The target is a bacterial phasin family protein.

Target sequence: MAFSDRMKEVFDQSVAASKELAAKAGATAQKLGEQGVLMVEIRQLEAQAQKLVGRLGAEAYQAFAERQEDTISAGSAPIRTILSELALVRESIERKEAELKLKKGN

Starting binder sequence: SSPPEEVVAVGYRLIGILEKLISMLEGQGKAEEIRKLKELVERLRGLLQKLARLNEIAKATEGNDIETIAQLPETAKEIVQVALQIIDVVYEAQ

Predicted complex (target, then binder):
């Protein structure tokens, strides 16, 4: 094979490999970027859930220690609202975790 | 292989091809193009090493290190930019 033919072949290989790298790195950037967004959203929701659990604990402390009540009810206005919000946050976390698992597995 | 590992493998294969091209261009009056290619090869090598390290950290932390997870796609985007610049310089050298 003549040197000029070999040179042309190496030019073609250089361009082809560069295009392959750009395509694979681009696809990787997109996939991992999507996973990163989900991870940040999950962490934000987990922090929200933790705050709601803290509010629930504060309601219980006020009922038991300050108001000297023997029981608390899930139906009481402050507790009902906190539990309803927590259920929505937990459901959102579960959906996003399932989506993340699917993206990691595929 | 994971997507970052595939990128690293293709990247090192490209570096090998480019080093061959650089050797063949020596003595052809392409000194400026050779300098540009060598700079881009070294930048690509650094980015591939970084991507490999970030991927290892991501595996070790099971994807829980937010800084690492944010850096992986950004590093991959830089690799895209370098690959496109390599194509431009290869055409200039032709």
């Amino acid at each position: 094979m003549a040197f000029s033919d070999r040179m042309k072949e190496v030019f073609d290989q250089s361009v082809a490999a560069s295009k392959e790298l750009a395509a694979k790195a681009g696809a990787t950037a997109q996939k991992l970027g999507e996973q990163g967004v989900l991870m940040v959203e999950i962490r934000q929701l987990e922090a929200q859930a933790q705050k709601l659990v803290g509010r629930l604990g504060a309601e219980a402390y006020q009922a038991f220690a300050e108001r000297q009540e023997d029981t608390i009810s899930a139906g009481s206005a402050p507790i009902r609202t906190i539990l309803s919000e927590l259920a929505l946050v937990r459901e959102s976390i579960e959906r996003k975790e399932a989506e993340l698992k699917l993206k990691k597995g595929n | 292989s994971s997507p970052p590992e595939e990128v690293v493998a293709v990247g090192y294969r490209l570096i090998g091809i480019l080093e061959k091209l650089i050797s063949m261009l020596e003595g052809q009056g392409k000194a400026e193009e050779i300098r540009k290619l060598k700079e881009l090869v070294e930048r690509l090598r650094g980015l591939l090493q970084k991507l490999a390290r970030l991927n290892e950290i991501a595996k070790a932390t099971e994807g829980n290190d937010i800084e690492t997870i944010a850096q992986l796609p950004e590093t991959a985007k830089e690799i895209v930019q370098v690959a496109l610049q390599i194509i431009d310089v290869v055409y200039e050298a032709q």

The structures here are computed, and every effect on binding is a prediction drawn from the modelled interface, not a measurement.

## Design 1: positions 7, 69 and 73

What happens when the binder takes V7→I, I69→T and P73→R together? V7, in its first helix, rests on target K24 and A25. In its third helix, I69 meets target M39, and P73 lies against A29, L32 and G33.

The trio is predicted to improve binding and becomes the best design so far. All three positions keep their partners, while I7 adds target T28 and T69 adds L32. Longer reach at 7 or relief from a helix-straining proline may help, but no single mutation can be credited.

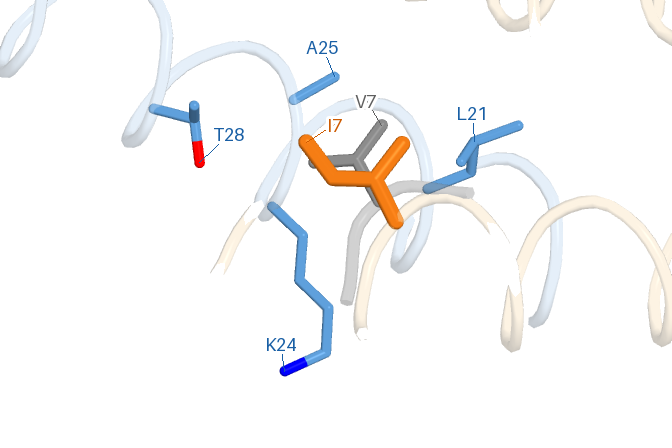
Binder mutation V7→I beside target L21, K24, A25 and T28, with the old side chain gray, the new one orange and target residues blue. Only one of the repeated predictions is pictured each time, with dashes for its possible hydrogen bonds; some don't hold up in repeat predictions, and the text doesn't count them.

## Design 2: positions 7, 28 and 73

How do I7→V, Q28→E and R73→A fare? I7 touches target K24, A25 and T28, loop residue Q28 grazes F3, and R73 covers A29, L32 and G33.

The design ranks about the same and is not kept. V7 gives up target T28, E28 has no steady partner, and A73 holds only L32. Apparently neither longer side chain is essential.

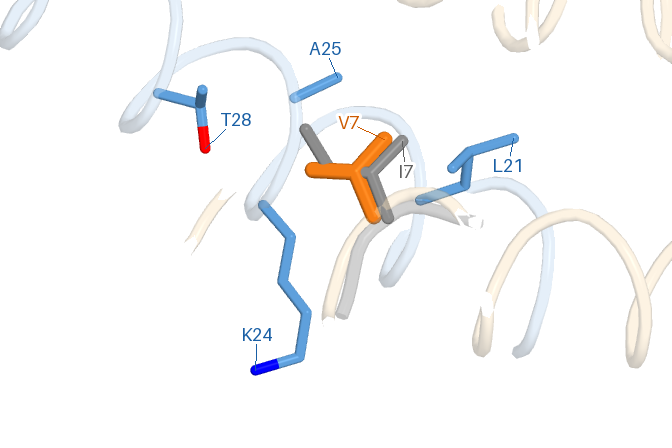
I7→V beside target L21, K24, A25 and T28.

## Design 3: positions 3 and 10

What about P3→Q with V10→L in the first helix? P3 leans on target T28, and V10 on E20, L21 and K24.

Predicted binding hardly moves, so neither is kept. Q3 forms a hydrogen bond to target T28, and L10 inherits the valine's partners. A hydrogen bond near a chain end may gain little, since water can offer the same.

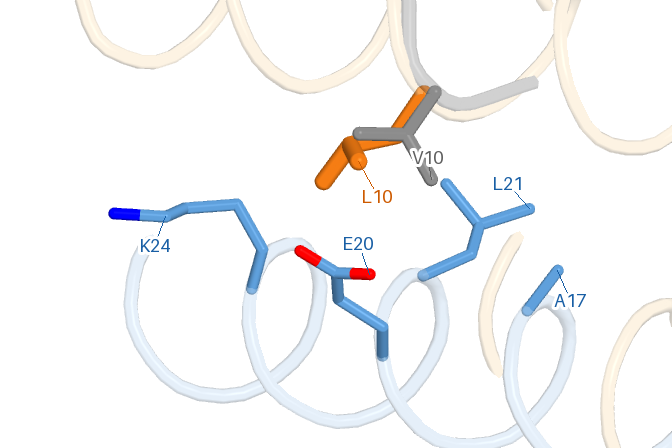
V10→L beside target A17, E20, L21 and K24.

## Design 4: positions 65 and 91

Suppose the binder takes D65→S and Y91→R: what follows? Loop residue D65 brushes target M39, while Y91, late in the third helix, packs against V15.

This design ranks better and is now the best design so far. S65 still only brushes target M39, while R91 loses V15 and sits near K19, another positive charge. These contacts do not explain the gain, and either mutation could be responsible.

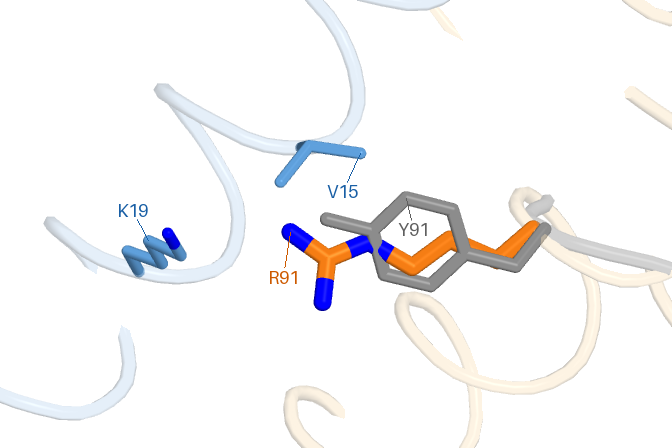
Y91→R beside target V15 and K19.

## Design 5: positions 2, 4 and 29

What do the acidic mutations S2→D, P4→E and G29→D do? None of the old residues has a steady target contact.

They leave the ranking essentially unchanged and are dropped. E4 skims target T28 and L32, while D2 and D29 find no partner. The new charges probably face mostly water.

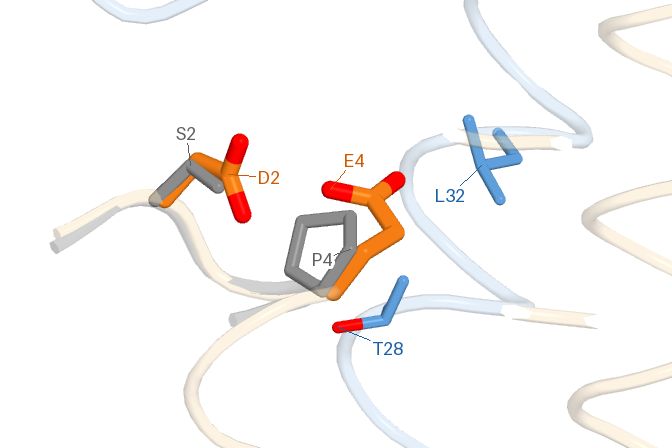
P4→E and S2→D, with target T28 and L32.

## Design 6: positions 2, 4 and 9

And if S2→D and P4→E come with A9→S? Like the other two, A9 in the first helix makes no lasting contact with the target.

Again the prediction is level, and nothing carries forward. E4 grazes target T28 and L32, and S9 stays out of the interface, where its hydroxyl presumably matters little.

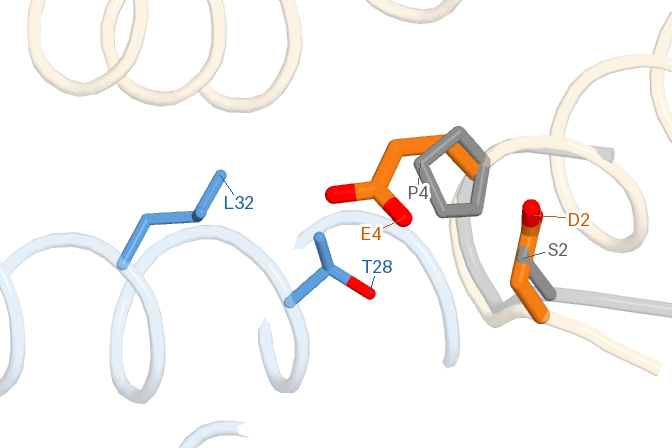
P4→E and S2→D near target T28 and L32.

## Design 7: positions 4 and 46

Does pairing P4→E with G46→S make a difference? G46 sits in the binder's second helix, and neither old residue holds on to the target.

No real change in binding is predicted, so the pair is set aside. E4 again skims target T28 and L32, and S46 has no partner. Binder N64 loses its hydrogen bond to target K104, suggesting that this bond is dispensable.

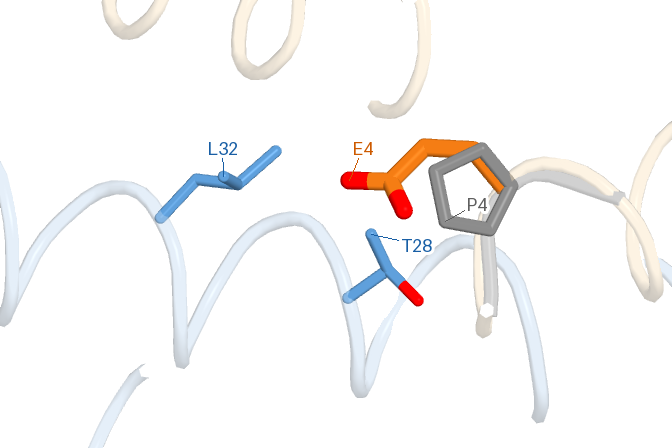
P4→E beside target T28 and L32.

## Design 8: positions 83 and 90

What comes of two aromatic residues in the third helix, A83→Y and V90→W? A83 sits against target L21 and A22, and V90 against F11 and S14.

Together they are predicted to impair binding and are discarded. Y83 trades target L21 for S18, W90 keeps only F11, and binder I87, between them, loses S18 and K19. One or both rings may prop the helices apart where smaller side chains let them meet.

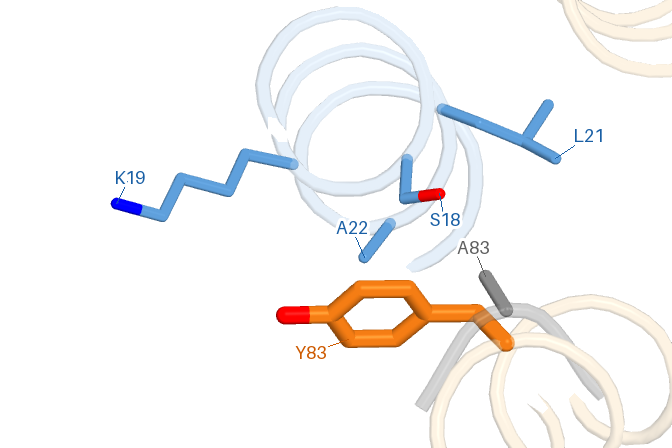
A83→Y beside target S18, K19, L21 and A22.

## Design 9: positions 3, 17 and 18

How does the first helix respond to P3→S, I17→L and L18→N? P3 touches target T28, I17 lies on Q13 and S14, and L18 just reaches S14.

The result ranks alongside the best design so far, which stays. S3 has little hold on target T28, L17 keeps both partners, and N18 hydrogen-bonds to S14. That bond may merely replace one with water.

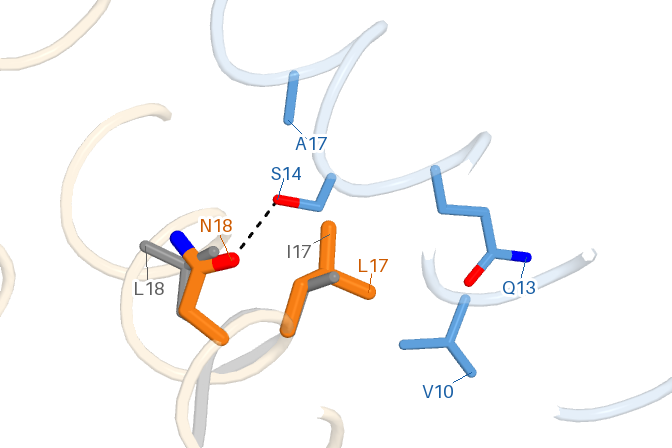
I17→L and L18→N beside target V10, Q13, S14 and A17.

## Design 10: positions 6, 76 and 93

What is the effect of E6→V, A76→N and A93→R? In the first helix E6 forms a salt bridge with target K24, and in the third A76 touches A29 and A93 touches F11.

Predicted binding holds steady, and the mutations are not retained. V6 packs against target K24, N76 spreads over A25, T28 and A29, and R93 leaves F11. Either the salt bridge contributes little or the new packing offsets its loss.

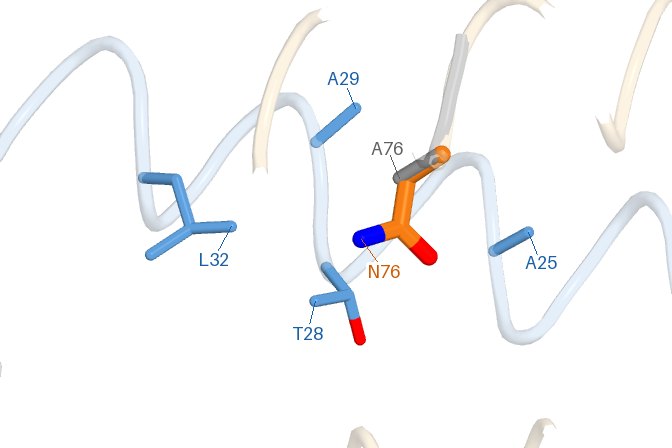
A76→N beside target A25, T28, A29 and L32.

## Design 11: positions 2 and 4

What do S2→D and P4→E do by themselves? Both old residues lie at the start of the binder, without steady target partners.

The ranking barely shifts, so the pair is left behind. E4 brushes target T28 and L32, and binder P3 slips off T28. This tip of the binder seems to contribute little.

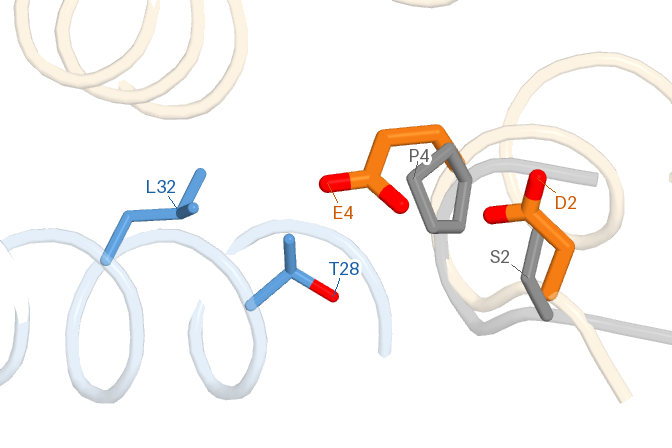
S2→D and P4→E, with target T28 and L32.

## Design 12: positions 9, 10 and 69

Where do A9→S, V10→A and T69→I lead? A9 is clear of the target, V10 touches its E20, L21 and K24, and T69 meets L32 and M39.

They lead to a near tie and are not adopted. S9 stays clear, A10 retains only target K24, and I69 keeps the threonine's partners. Position 69 seems to accept either branched side chain, polar or not.

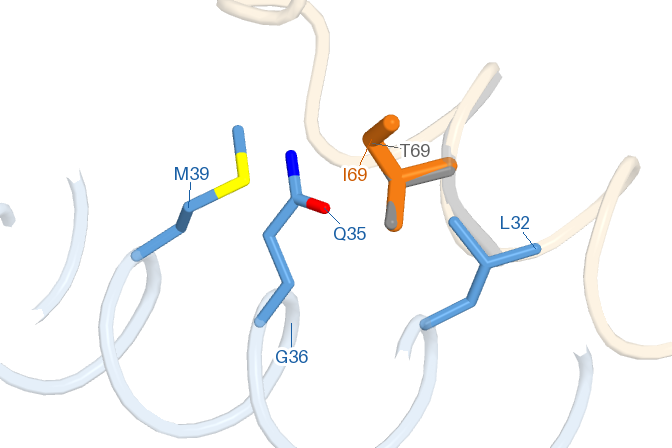
T69→I beside target L32, Q35, G36 and M39.

## Design 13: positions 20, 21 and 24

What if the first helix takes K20→Y, L21→I and M24→T? K20 touches target V10, L21 meets V10 and F11, and M24 spans F3, R6, M7 and V10.

Binding is predicted to stay much as it is, and none is kept. Y20 and I21 preserve their contacts, but T24 reaches only target M7. Methionine's broad reach over this largely hydrophobic patch appears less important than it looks.

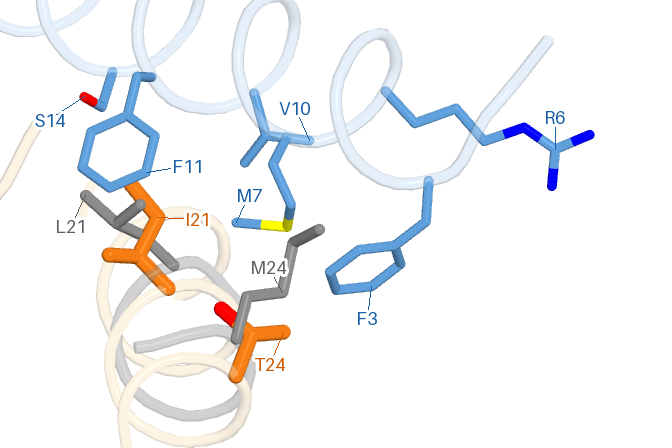
L21→I and M24→T beside target F3, R6, M7, V10, F11 and S14.

## Design 14: positions 17, 69 and 76

How do the hydrophobic replacements I17→L, T69→I and A76→V compare? I17 rests on target Q13 and S14, T69 on L32 and M39, and A76 on A29.

They rank no better or worse, and go no further. L17 keeps only target Q13, I69 retains both partners, and V76 adds T28, while binder V80 loses A22. Small gains and losses may cancel.

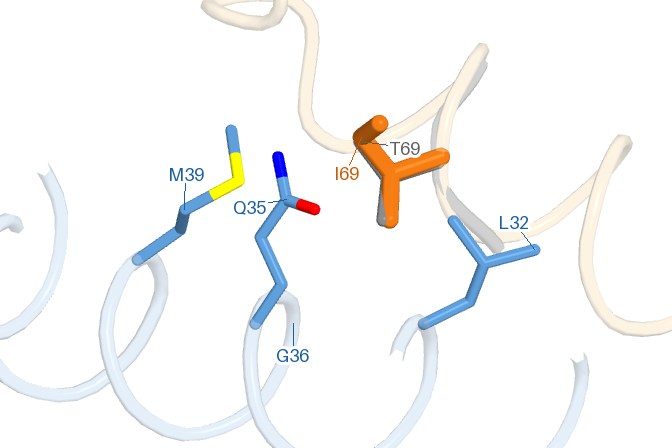
T69→I near target L32, Q35, G36 and M39.

## Design 15: positions 17, 24 and 90

What happens with I17→W, M24→V and V90→S? I17 contacts target Q13 and S14, M24 covers F3, R6, M7 and V10, and V90 meets F11 and S14.

The predicted effect is negligible, so the best design so far stands. W17 adds target V10, V24 holds just M7, and S90 only grazes F11, S14 and V15. Position 17 seems to have room for a large ring, whose packing might offset the other losses.

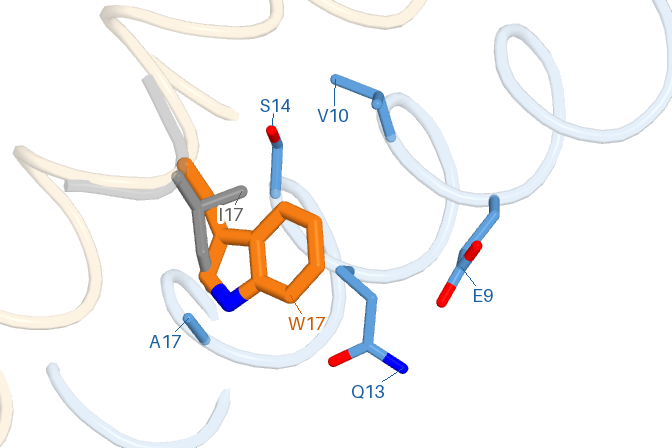
I17→W beside target E9, V10, Q13, S14 and A17.

## Design 16: positions 29 and 46

Does replacing two glycines, G29→D and G46→S, matter? One lies in a binder loop and one in the second helix, neither in steady contact with the target.

The design ranks about level and is set aside. Neither new residue engages the target, which probably explains the indifference, although binder Q28 now touches target M7.

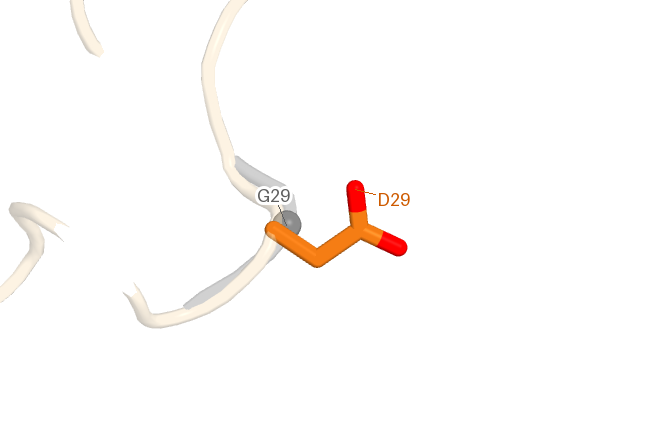
G29→D, with no target residue close enough to be drawn.

## Design 17: positions 4 and 57

What about two glutamates, P4→E and I57→E? Neither P4 in the first helix nor I57 in the second has a lasting target partner.

The prediction stays flat, and both are dropped. E4 settles on target T28 as binder P3 leaves it, probably an even exchange, and E57 remains outside the interface.

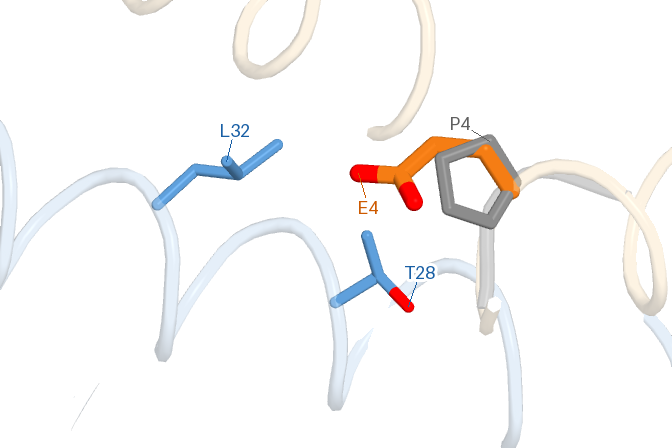
P4→E near target T28 and L32.

## Design 18: positions 25 and 44

How do L25→Y and L44→I play out? L25, in the first helix, lightly touches target M7 and F11, while L44 reaches from the second helix to target L21.

The ranking is all but unmoved, so neither is kept. Y25 packs against target M7 and I44 keeps its partner, but binder L21 and A93 lose target F11. The ring seems to rearrange the packing without adding to it overall.

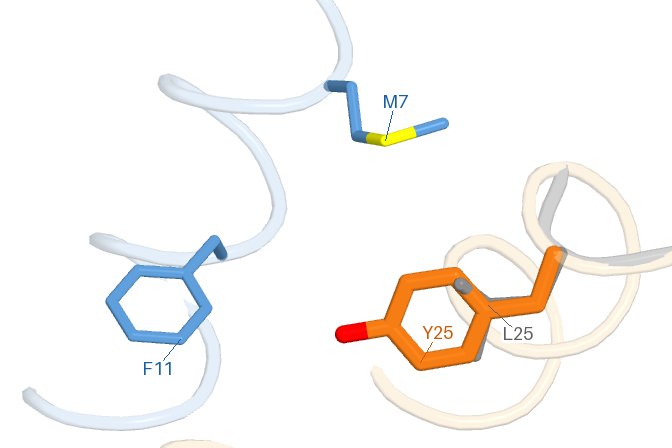
L25→Y beside target M7 and F11.

## Design 19: positions 64, 76 and 77

What results from N64→P, A76→E and K77→F? Loop residue N64 hydrogen-bonds to target K104, and in the third helix A76 rests on A29 while K77 grazes it.

This design ranks worse and is discarded. P64 only brushes target M39 and K104, E76 meets A25, T28 and A29, and F77 still just grazes A29. The binder also loses G63's backbone hydrogen bond to target K104 and E6's salt bridge to K24.

Since asparagine and valine were tolerated at 76, glutamate's charge may be unwelcome on this uncharged patch, or proline may distort the loop. No mutation here was tested alone, so the cause remains open.

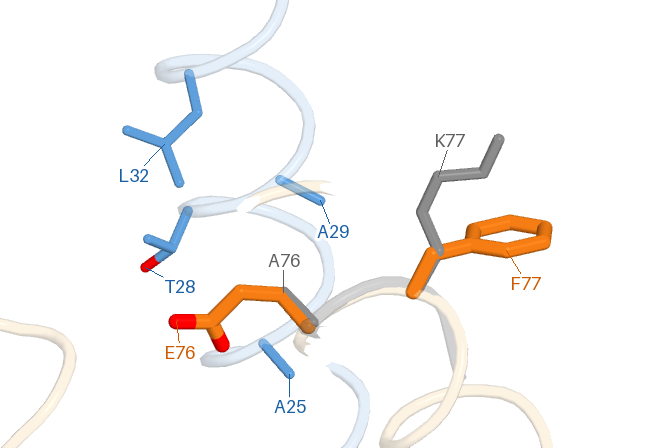
A76→E and K77→F beside target A25, T28, A29 and L32.

## What the target asks of a binder

The best design overall is design 4, which carries V7→I, D65→S, I69→T, P73→R and Y91→R and is predicted to bind better than the start.

Final binder sequence: SSPPEEIVAVGYRLIGILEKLISMLEGQGKAEEIRKLKELVERLRGLLQKLARLNEIAKATEGNSIETTAQLRETAKEIVQVALQIIDVVREAQ

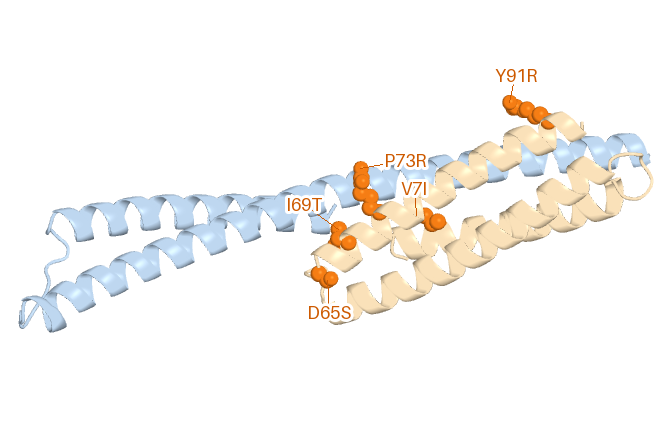
The whole final complex, with the target pale blue, the binder pale orange and side chains that differ from the start as orange spheres.

The predictions favor two binder helices laid along the target's helical face, mostly through small and medium hydrophobic side chains. In the first, I7, V10, L14, I17, L21 and M24 follow the target from T28 back to F3, flanked by salt bridges from E6 to target K24 and R13 to target E20. In the third, I66, T69 and R73 cover the target from R43 to A29, and A76, I79, V80, A83, I87 and V90 continue toward F11. Several of these, including L14, I66, I79, V80 and I87, were never varied, so their importance is inferred from contacts alone.

The two favored sets of mutations leave threonine at binder position 69 and arginine at 73, and serine at 65 and arginine at 91, though isoleucine at 69 and alanine at 73 also seem to serve. Positions 10, 17 and 24 tolerate a range of sizes, while added peripheral charges and hydrogen bonds bring no predicted gain. The predictions favor keeping 83 and 90 compact, and avoiding both the aromatic pair there and the combination of proline at 64, glutamate at 76 and phenylalanine at 77.